Interviewer: The surface in question is a run of β-strand and its neighbouring loops, where aromatic and aliphatic side chains mix with a few charged ones. It belongs to a DUF402 domain-containing protein from Gammaproteobacteria, and the binder is a 91-residue minibinder.

The target sequence: METPSGPEIRANGELAWTQWQFIRMYFSASHHVNLLEVSDRQGKPVEVYANVASPTWSGRGMLRYTDYELDVLDVFAEADRPSVIHVDEFEDAIRDYGYSDELVTTCNAASRAVMAFVSG

The starting binder: SLKLILINAFKNKKTNKIILIAYDLDDEEFDEEDEEQIEKSFEEAKKILKKLYGDDVEIEYIIPNSLEEVEKYEDDEDYEIPFTILPIKFN

Modelled complex:
Amino acid sequence: METPSGPEIRANGELAWTQWQFIRMYFSASHHVNLLEVSDRQGKPVEVYANVASPTWSGRGMLRYTDYELDVLDVFAEADRPSVIHVDEFEDAIRDYGYSDELVTTCNAASRAVMAFVSG
Amino acid sequence: SLKLILINAFKNKKTNKIILIAYDLDDEEFDEEDEEQIEKSFEEAKKILKKLYGDDVEIEYIIPNSLEEVEKYEDDEDYEIPFTILPIKFN
């Protein structure tokens, strides 16, 4: 069985890159998420992609965080938005890396918070 | 080549004030195209920050003349950096 939350639910990466002008990445020192706002050639935001991740540590010229394999995708042109994606990858990561129950709870809470944020 | 422009959001710990400061990690000067991207990034960041901290948050934009001007806020105990923004332009 393919991973139902796999990257294929939005497999426009190659073609999308040719139509995008830039991405703005937002890193937080306290929230378990970082955001990518994607804009088209006219500078209009067309997509938000959120990685559930550790808060970002920053030091002279470096940004460091751990990606927990859970994401939220909001493609503005689509009807089914926003959505939590890569849930199967997250479940595999829990198993493979031994995420604590506390971390799993934190990640799920972060995804719900992002869902509410991008919807509002 | 890709120029790395960093925008730090310096939030005052005591008031609802944020200062967005754009600088180049290699201390290179910004050309006109860079300044346009920075201004767009300031405006988009403002929208996000108002959603996070309320419409009454006071936001100021700074493109400093030198890293010394940035260090003023980095060394100020009344400010923290809750967000960093990294604009990336494609072809």

What kind of evidence do we have?

Designer: Every structure and binding outcome here is computed, and none is measured. Each mutant is compared with the parent sequence, meaning the best design up to that point. The starting binder has no reliably predicted position on the target.

Interviewer: What does Phe83 to Glu do, in the binder's fourth strand?

Designer: It is predicted to diminish binding. An aromatic ring gives way to a negative charge, but neither version docks convincingly, so no contact explains the drop. The mutation is discarded.

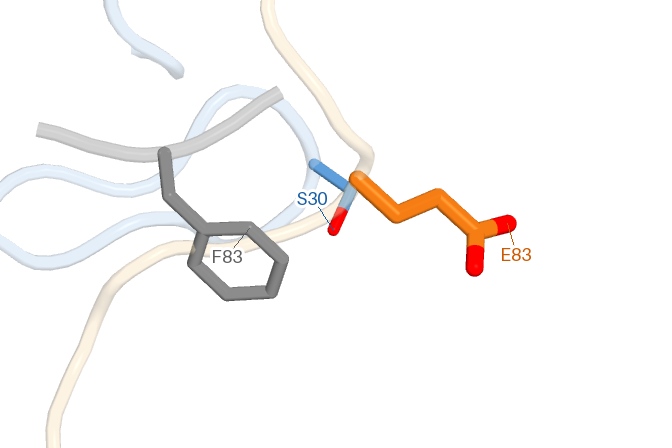
Phe83 to Glu near target Ser30, with the old binder laid onto the new pose; close-ups show old side chains in gray, new ones in orange and target residues in blue. Only one of the repeated predictions is pictured each time, with dashes for its possible hydrogen bonds; the description keeps to bonds found in a majority of the models.

Interviewer: How about Ser41 to Glu in the first helix, Pro82 to Gly in a loop and Leu86 to Glu in the fourth strand?

Designer: That mutant is a poorer predicted binder. It adds acidic groups and loosens a loop, but its placement remains uncertain and the mutations cannot be judged separately.

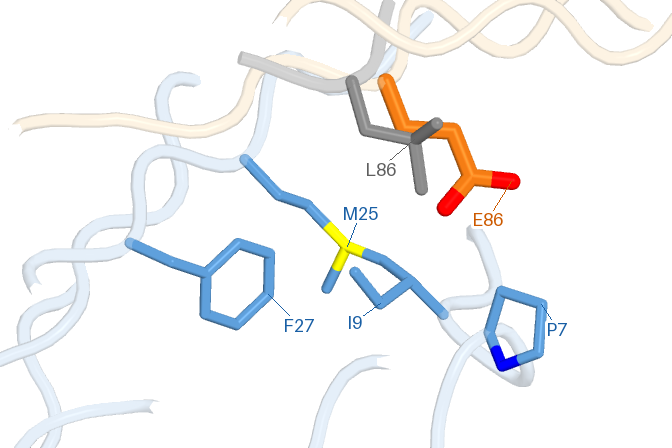
Leu86 to Glu, with target Pro7, Ile9, Met25 and Phe27.

Interviewer: And Ile85 to Thr, in that same strand?

Designer: Predicted binding diminishes. Threonine keeps the branched shape that suits a strand while offering less hydrophobic surface. That might matter, though there is no dependable complex to check it against.

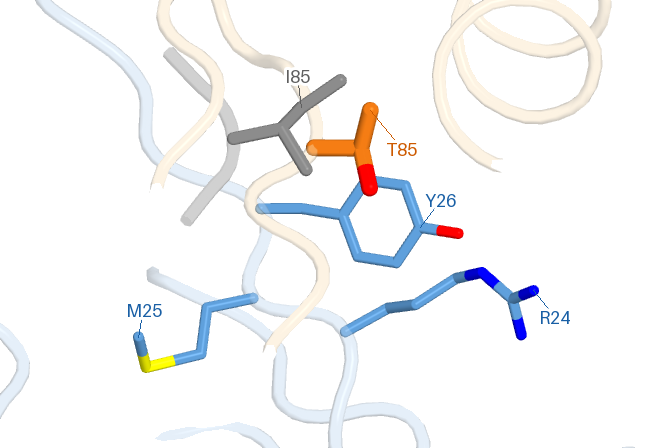
Ile85 to Thr, with target Arg24, Met25 and Tyr26.

Interviewer: What about Phe83 to Ala?

Designer: This gives a poorer predicted binder, still without a settled position. Alanine removes the ring and adds no charge, which suggests that charge alone does not explain the glutamate result.

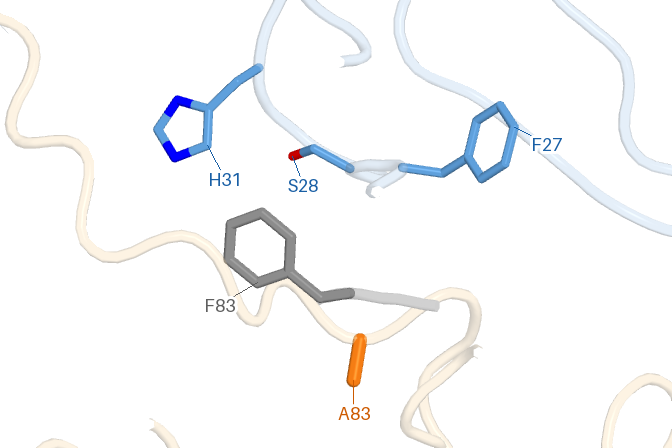
Phe83 to Ala, with target Phe27, Ser28 and His31.

Interviewer: What happens with Lys89 to Leu, near the end of that strand?

Designer: Predicted binding is essentially unchanged. Trading a charge for a hydrophobic side chain leaves the docking just as unresolved, and the parent sequence keeps its lysine.

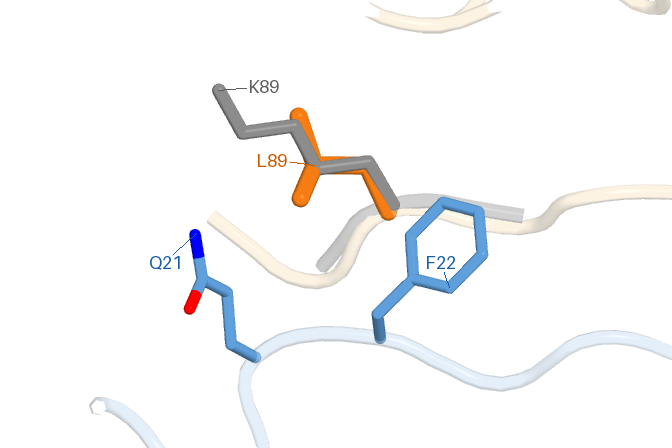
Lys89 to Leu, with target Gln21 and Phe22.

Interviewer: Suppose we combine Leu52 to Ile in the first helix with Phe83 to Val and Phe90 to Met in the fourth strand?

Designer: Together they are predicted to diminish binding. All three positions stay hydrophobic, though both rings go. With no trustworthy pose, I cannot assign the loss to any one of them.

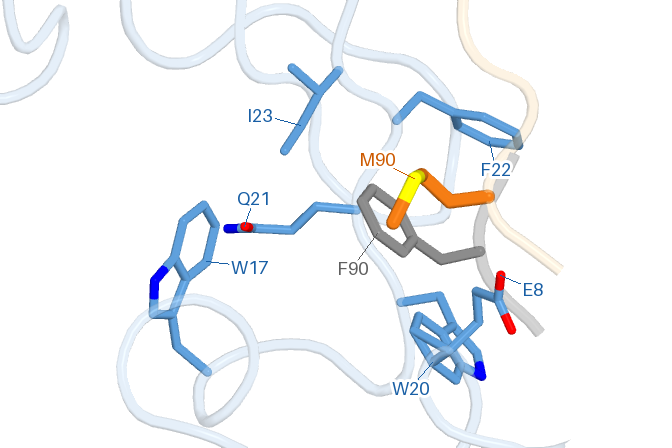
Phe90 to Met, with target Glu8, Trp17, Trp20, Gln21, Phe22 and Ile23.

Interviewer: And Phe83 to Thr?

Designer: It is a poorer predicted binder, again with uncertain placement. Acidic, small and polar replacements have each fallen short, so phenylalanine seems to supply something they lack. The starting binder remains the parent sequence.

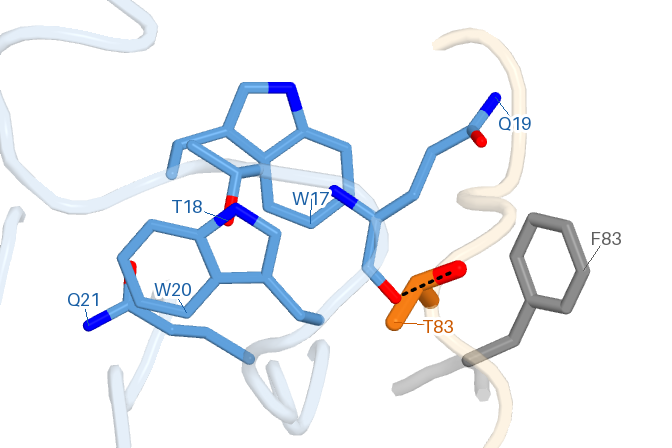
Phe83 to Thr near target Trp17, Thr18, Gln19, Trp20 and Gln21, with the old binder laid onto the new pose.

Interviewer: What does Glu44 to Lys do in the first helix?

Designer: It is predicted to boost binding, and the binder now takes up a defined position. Lys44 forms a salt bridge with the target's Glu37 and lies against its Arg24 and Tyr26. The old glutamate would presumably repel Glu37, and the new attraction seems to outweigh having a like charge close to Arg24. This mutant becomes the parent sequence.

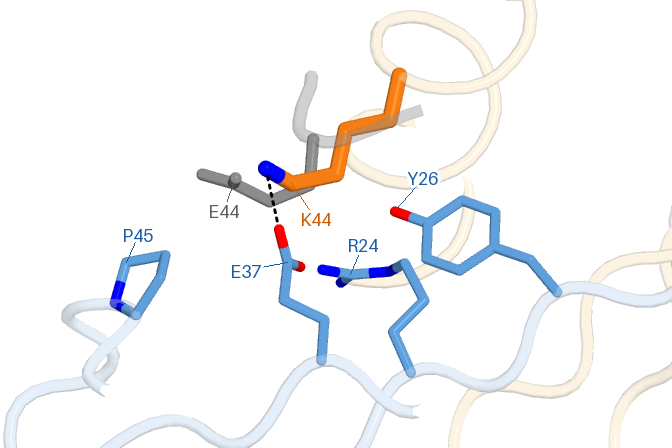
Glu44 to Lys, with target Arg24, Tyr26, Glu37 and Pro45.

Interviewer: What about the binder's own position 37, in that helix: Gln37 to Ile?

Designer: The mutant is a better predicted binder, so the mutation is carried forward. Glutamine rested on the target's Phe22 and hydrogen-bonded to Arg24, whereas isoleucine only grazes Arg24. Elsewhere, binder Leu86 gains contact with target Phe27 and binder Phe90 with Phe22, while Lys44 fits less snugly against target Glu37. I infer that the benefit comes from better seating of the fourth strand.

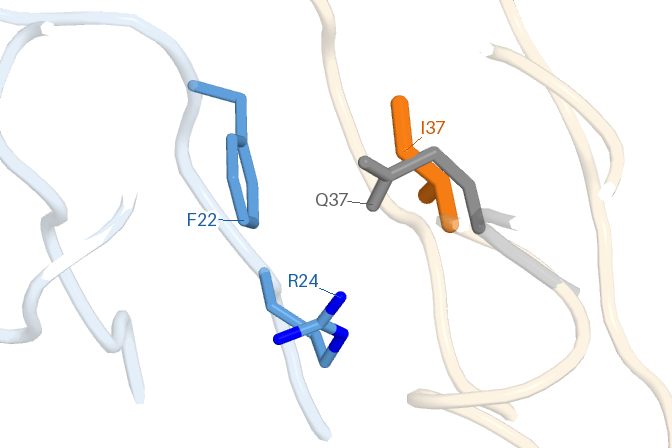
Gln37 to Ile, with target Phe22 and Arg24.

Interviewer: And Ser41 to Asp, one helical turn along?

Designer: That is predicted to diminish binding sharply. Serine hydrogen-bonds to the target's Arg24, and aspartate presses against it and forms a salt bridge, which sounds attractive. But the interface shifts: binder Leu6, Asn8 and Glu74 pick up target Leu63, Ser58 and Gly59 respectively, while binder Phe90 loses Phe22. The rearrangement may cost more than the charge pair earns, although the contacts don't settle that.

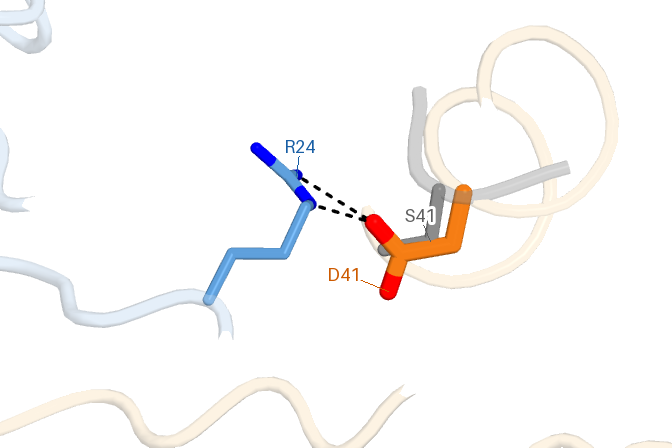
Ser41 to Asp, with target Arg24.

Interviewer: How do Lys40 to Arg and Ser41 to Ala in the first helix fare alongside Asp75 to Ile in the second?

Designer: They make a far poorer predicted binder, with no reliable docking. In the parent sequence, Lys40 brushes the target's Arg24, Ser41 hydrogen-bonds to it, and Asp75 forms a salt bridge with target Arg60. Alanine and isoleucine cannot make those polar links, but their separate costs are unknown.

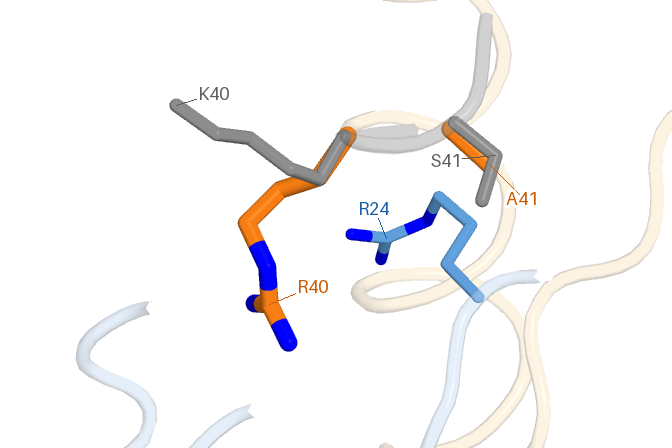
Ser41 to Ala and Lys40 to Arg near target Arg24, with the mutant laid onto the parent sequence's pose.

Interviewer: What about Phe83 to Tyr?

Designer: Predicted binding diminishes greatly. Phe83 sits against the target's Tyr26, and with just an added hydroxyl the complex is no longer well defined. Taken with the other replacements, this suggests the site wants phenylalanine's particular size and nonpolar character.

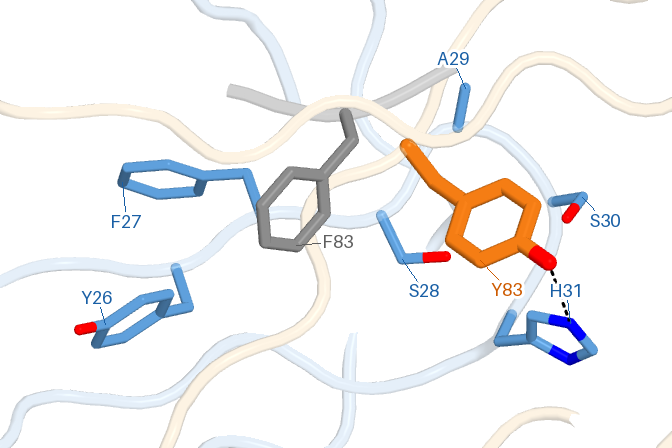
Phe83 to Tyr, with target Tyr26, Phe27, Ser28, Ala29, Ser30 and His31.

Interviewer: Take Leu6 to Val in the first strand, Leu52 to Phe and Leu86 to Glu. What then?

Designer: The mutant is a much poorer predicted binder and loses its defined position. In the parent sequence, Leu6 lightly touches target Gly61 and Leu63, and Leu52 skims His31. Leu86 does more, pairing its backbone with target Met25 and nestling against Met25 and Phe27. An acid in that hydrophobic patch is a plausible cause, but it is not tested alone.

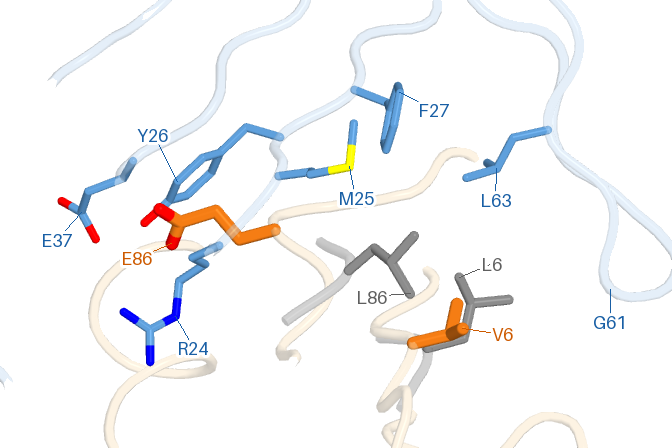
Leu86 to Glu and Leu6 to Val near target Arg24, Met25, Tyr26, Phe27, Glu37, Gly61 and Leu63, with the mutant laid onto the parent sequence's pose.

Interviewer: And Asp75 to Ser by itself?

Designer: It is predicted to diminish binding severely, leaving the placement in doubt. Serine is polar but uncharged, so it cannot replace the salt bridge to the target's Arg60. That charge pair looks like an anchor, and the parent sequence keeps it.

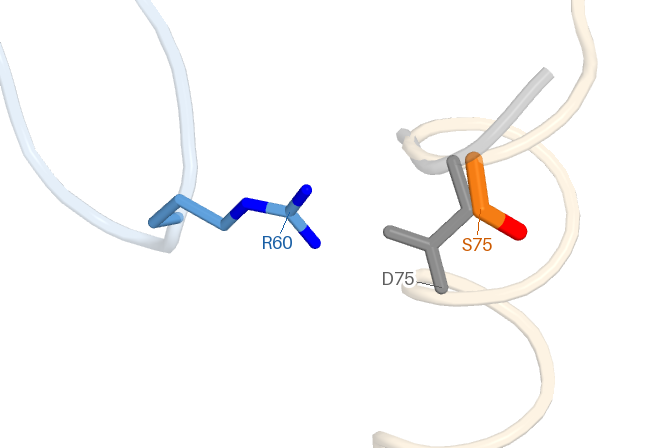
Asp75 to Ser near target Arg60, with the mutant laid onto the parent sequence's pose.

Interviewer: What comes of Glu77 to Pro in a loop, with Leu86 to Lys and Pro87 to Leu in the fourth strand?

Designer: This is a far better predicted binder and becomes the parent sequence. Position 77 has no consistent contact either way. Lys86 keeps the backbone bond to target Met25, and its long aliphatic stem lies against Met25 and Leu63, where leucine had Met25 and Phe27. Leu87 settles against target Arg24, whereas proline only grazed Ile23 and Arg24. Binder Glu33 also gains a hydrogen bond to Gln21, and Glu74 a backbone hydrogen bond with Arg60. Removing proline may make the strand more regular, but the credit belongs to the set.

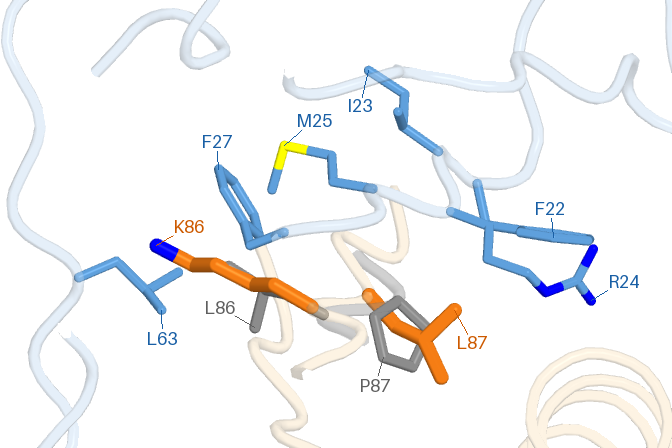
Leu86 to Lys and Pro87 to Leu, with target Phe22, Ile23, Arg24, Met25, Phe27 and Leu63.

Interviewer: How does Ile88 to Trp compare, next along the strand?

Designer: Predicted binding stays about level. Both residues pair their backbone with target Ile23 and touch Met25, though tryptophan loses the contact with Pro4. The extra bulk brings no evident benefit, so isoleucine stays.

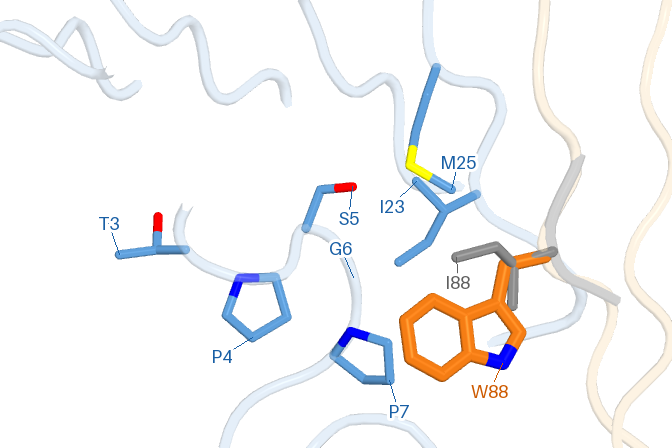
Ile88 to Trp, with target Thr3, Pro4, Ser5, Gly6, Pro7, Ile23 and Met25.

Interviewer: And Ile37 to Glu, Lys86 to Leu and Ile88 to Phe together?

Designer: They are predicted to diminish binding substantially. Ile37 now rests on target Phe22 in the parent sequence; glutamate keeps that contact and adds a salt bridge and a backbone hydrogen bond with Arg24. Leu86 trades target Leu63 for Phe27, Phe88 trades Pro4 for Ile23, and both keep their backbone pairing. Binder Lys89 gains Phe22, but Leu6 loses Gly61, and Phe90 loses Trp20 and Phe22. Unseating Phe90 may be the cost, though no single mutation can be blamed.

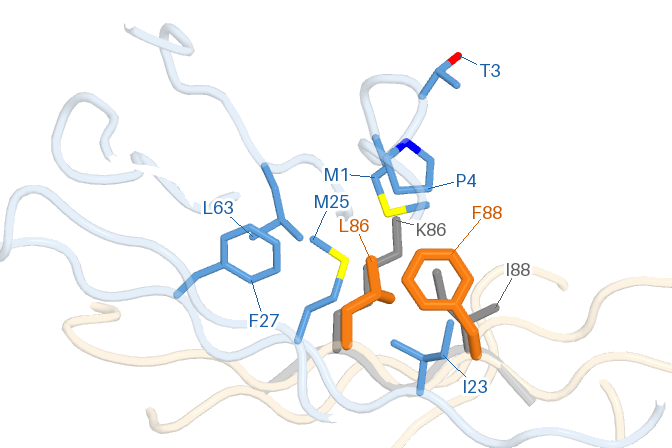
Lys86 to Leu and Ile88 to Phe, with target Met1, Thr3, Pro4, Ile23, Met25, Phe27 and Leu63.

Interviewer: Which design comes out best overall?

Designer: The one carrying Gln37 to Ile, Glu44 to Lys, Glu77 to Pro, Leu86 to Lys and Pro87 to Leu. It is a far better predicted binder than the start, with a confidently modelled interface.

Its sequence: SLKLILINAFKNKKTNKIILIAYDLDDEEFDEEDEEIIEKSFEKAKKILKKLYGDDVEIEYIIPNSLEEVEKYEDDPDYEIPFTIKLIKFN

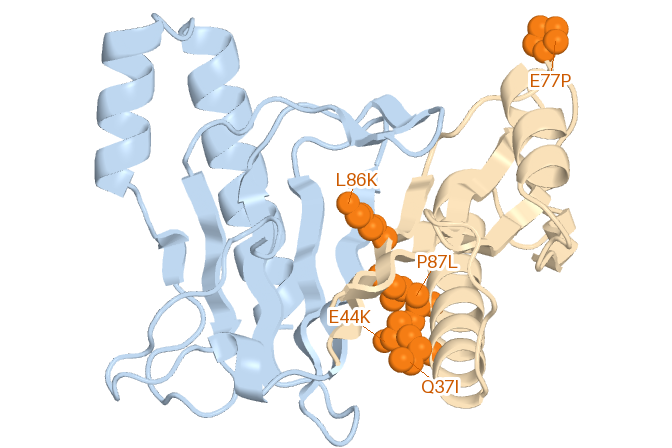
The whole final complex, with the target in pale blue, the binder in pale orange and side chains that differ from the start as orange spheres.

Interviewer: So what does this target want from a binder?

Designer: The predictions favor a strand laid alongside the target's own. Binder Pro82, Thr84, Lys86, Ile88 and Phe90 make backbone hydrogen bonds with target Ala29, Phe27, Met25, Ile23 and Gln21 respectively. That strand needs largely nonpolar side chains: phenylalanine at 83 against Tyr26, aliphatic residues at 85 and 87 over Arg24, a long stem at 86, isoleucine or tryptophan at 88, and Phe90 among Trp17, Trp20 and Phe22.

From the helices, they favor isoleucine at 37 near Phe22, a small serine at 41 bonding to Arg24, a positive charge at 44 facing target Glu37, and acids at 74 and 75 for Arg60.

They disfavor replacing Phe83, even with tyrosine, and removing the charge at 75. Acid at 86 also fares badly, though only tested in combination. Be wary of adding acids beside Arg24 too: both mutants that gain a salt bridge there pull Phe90 off Phe22 and are much poorer predicted binders.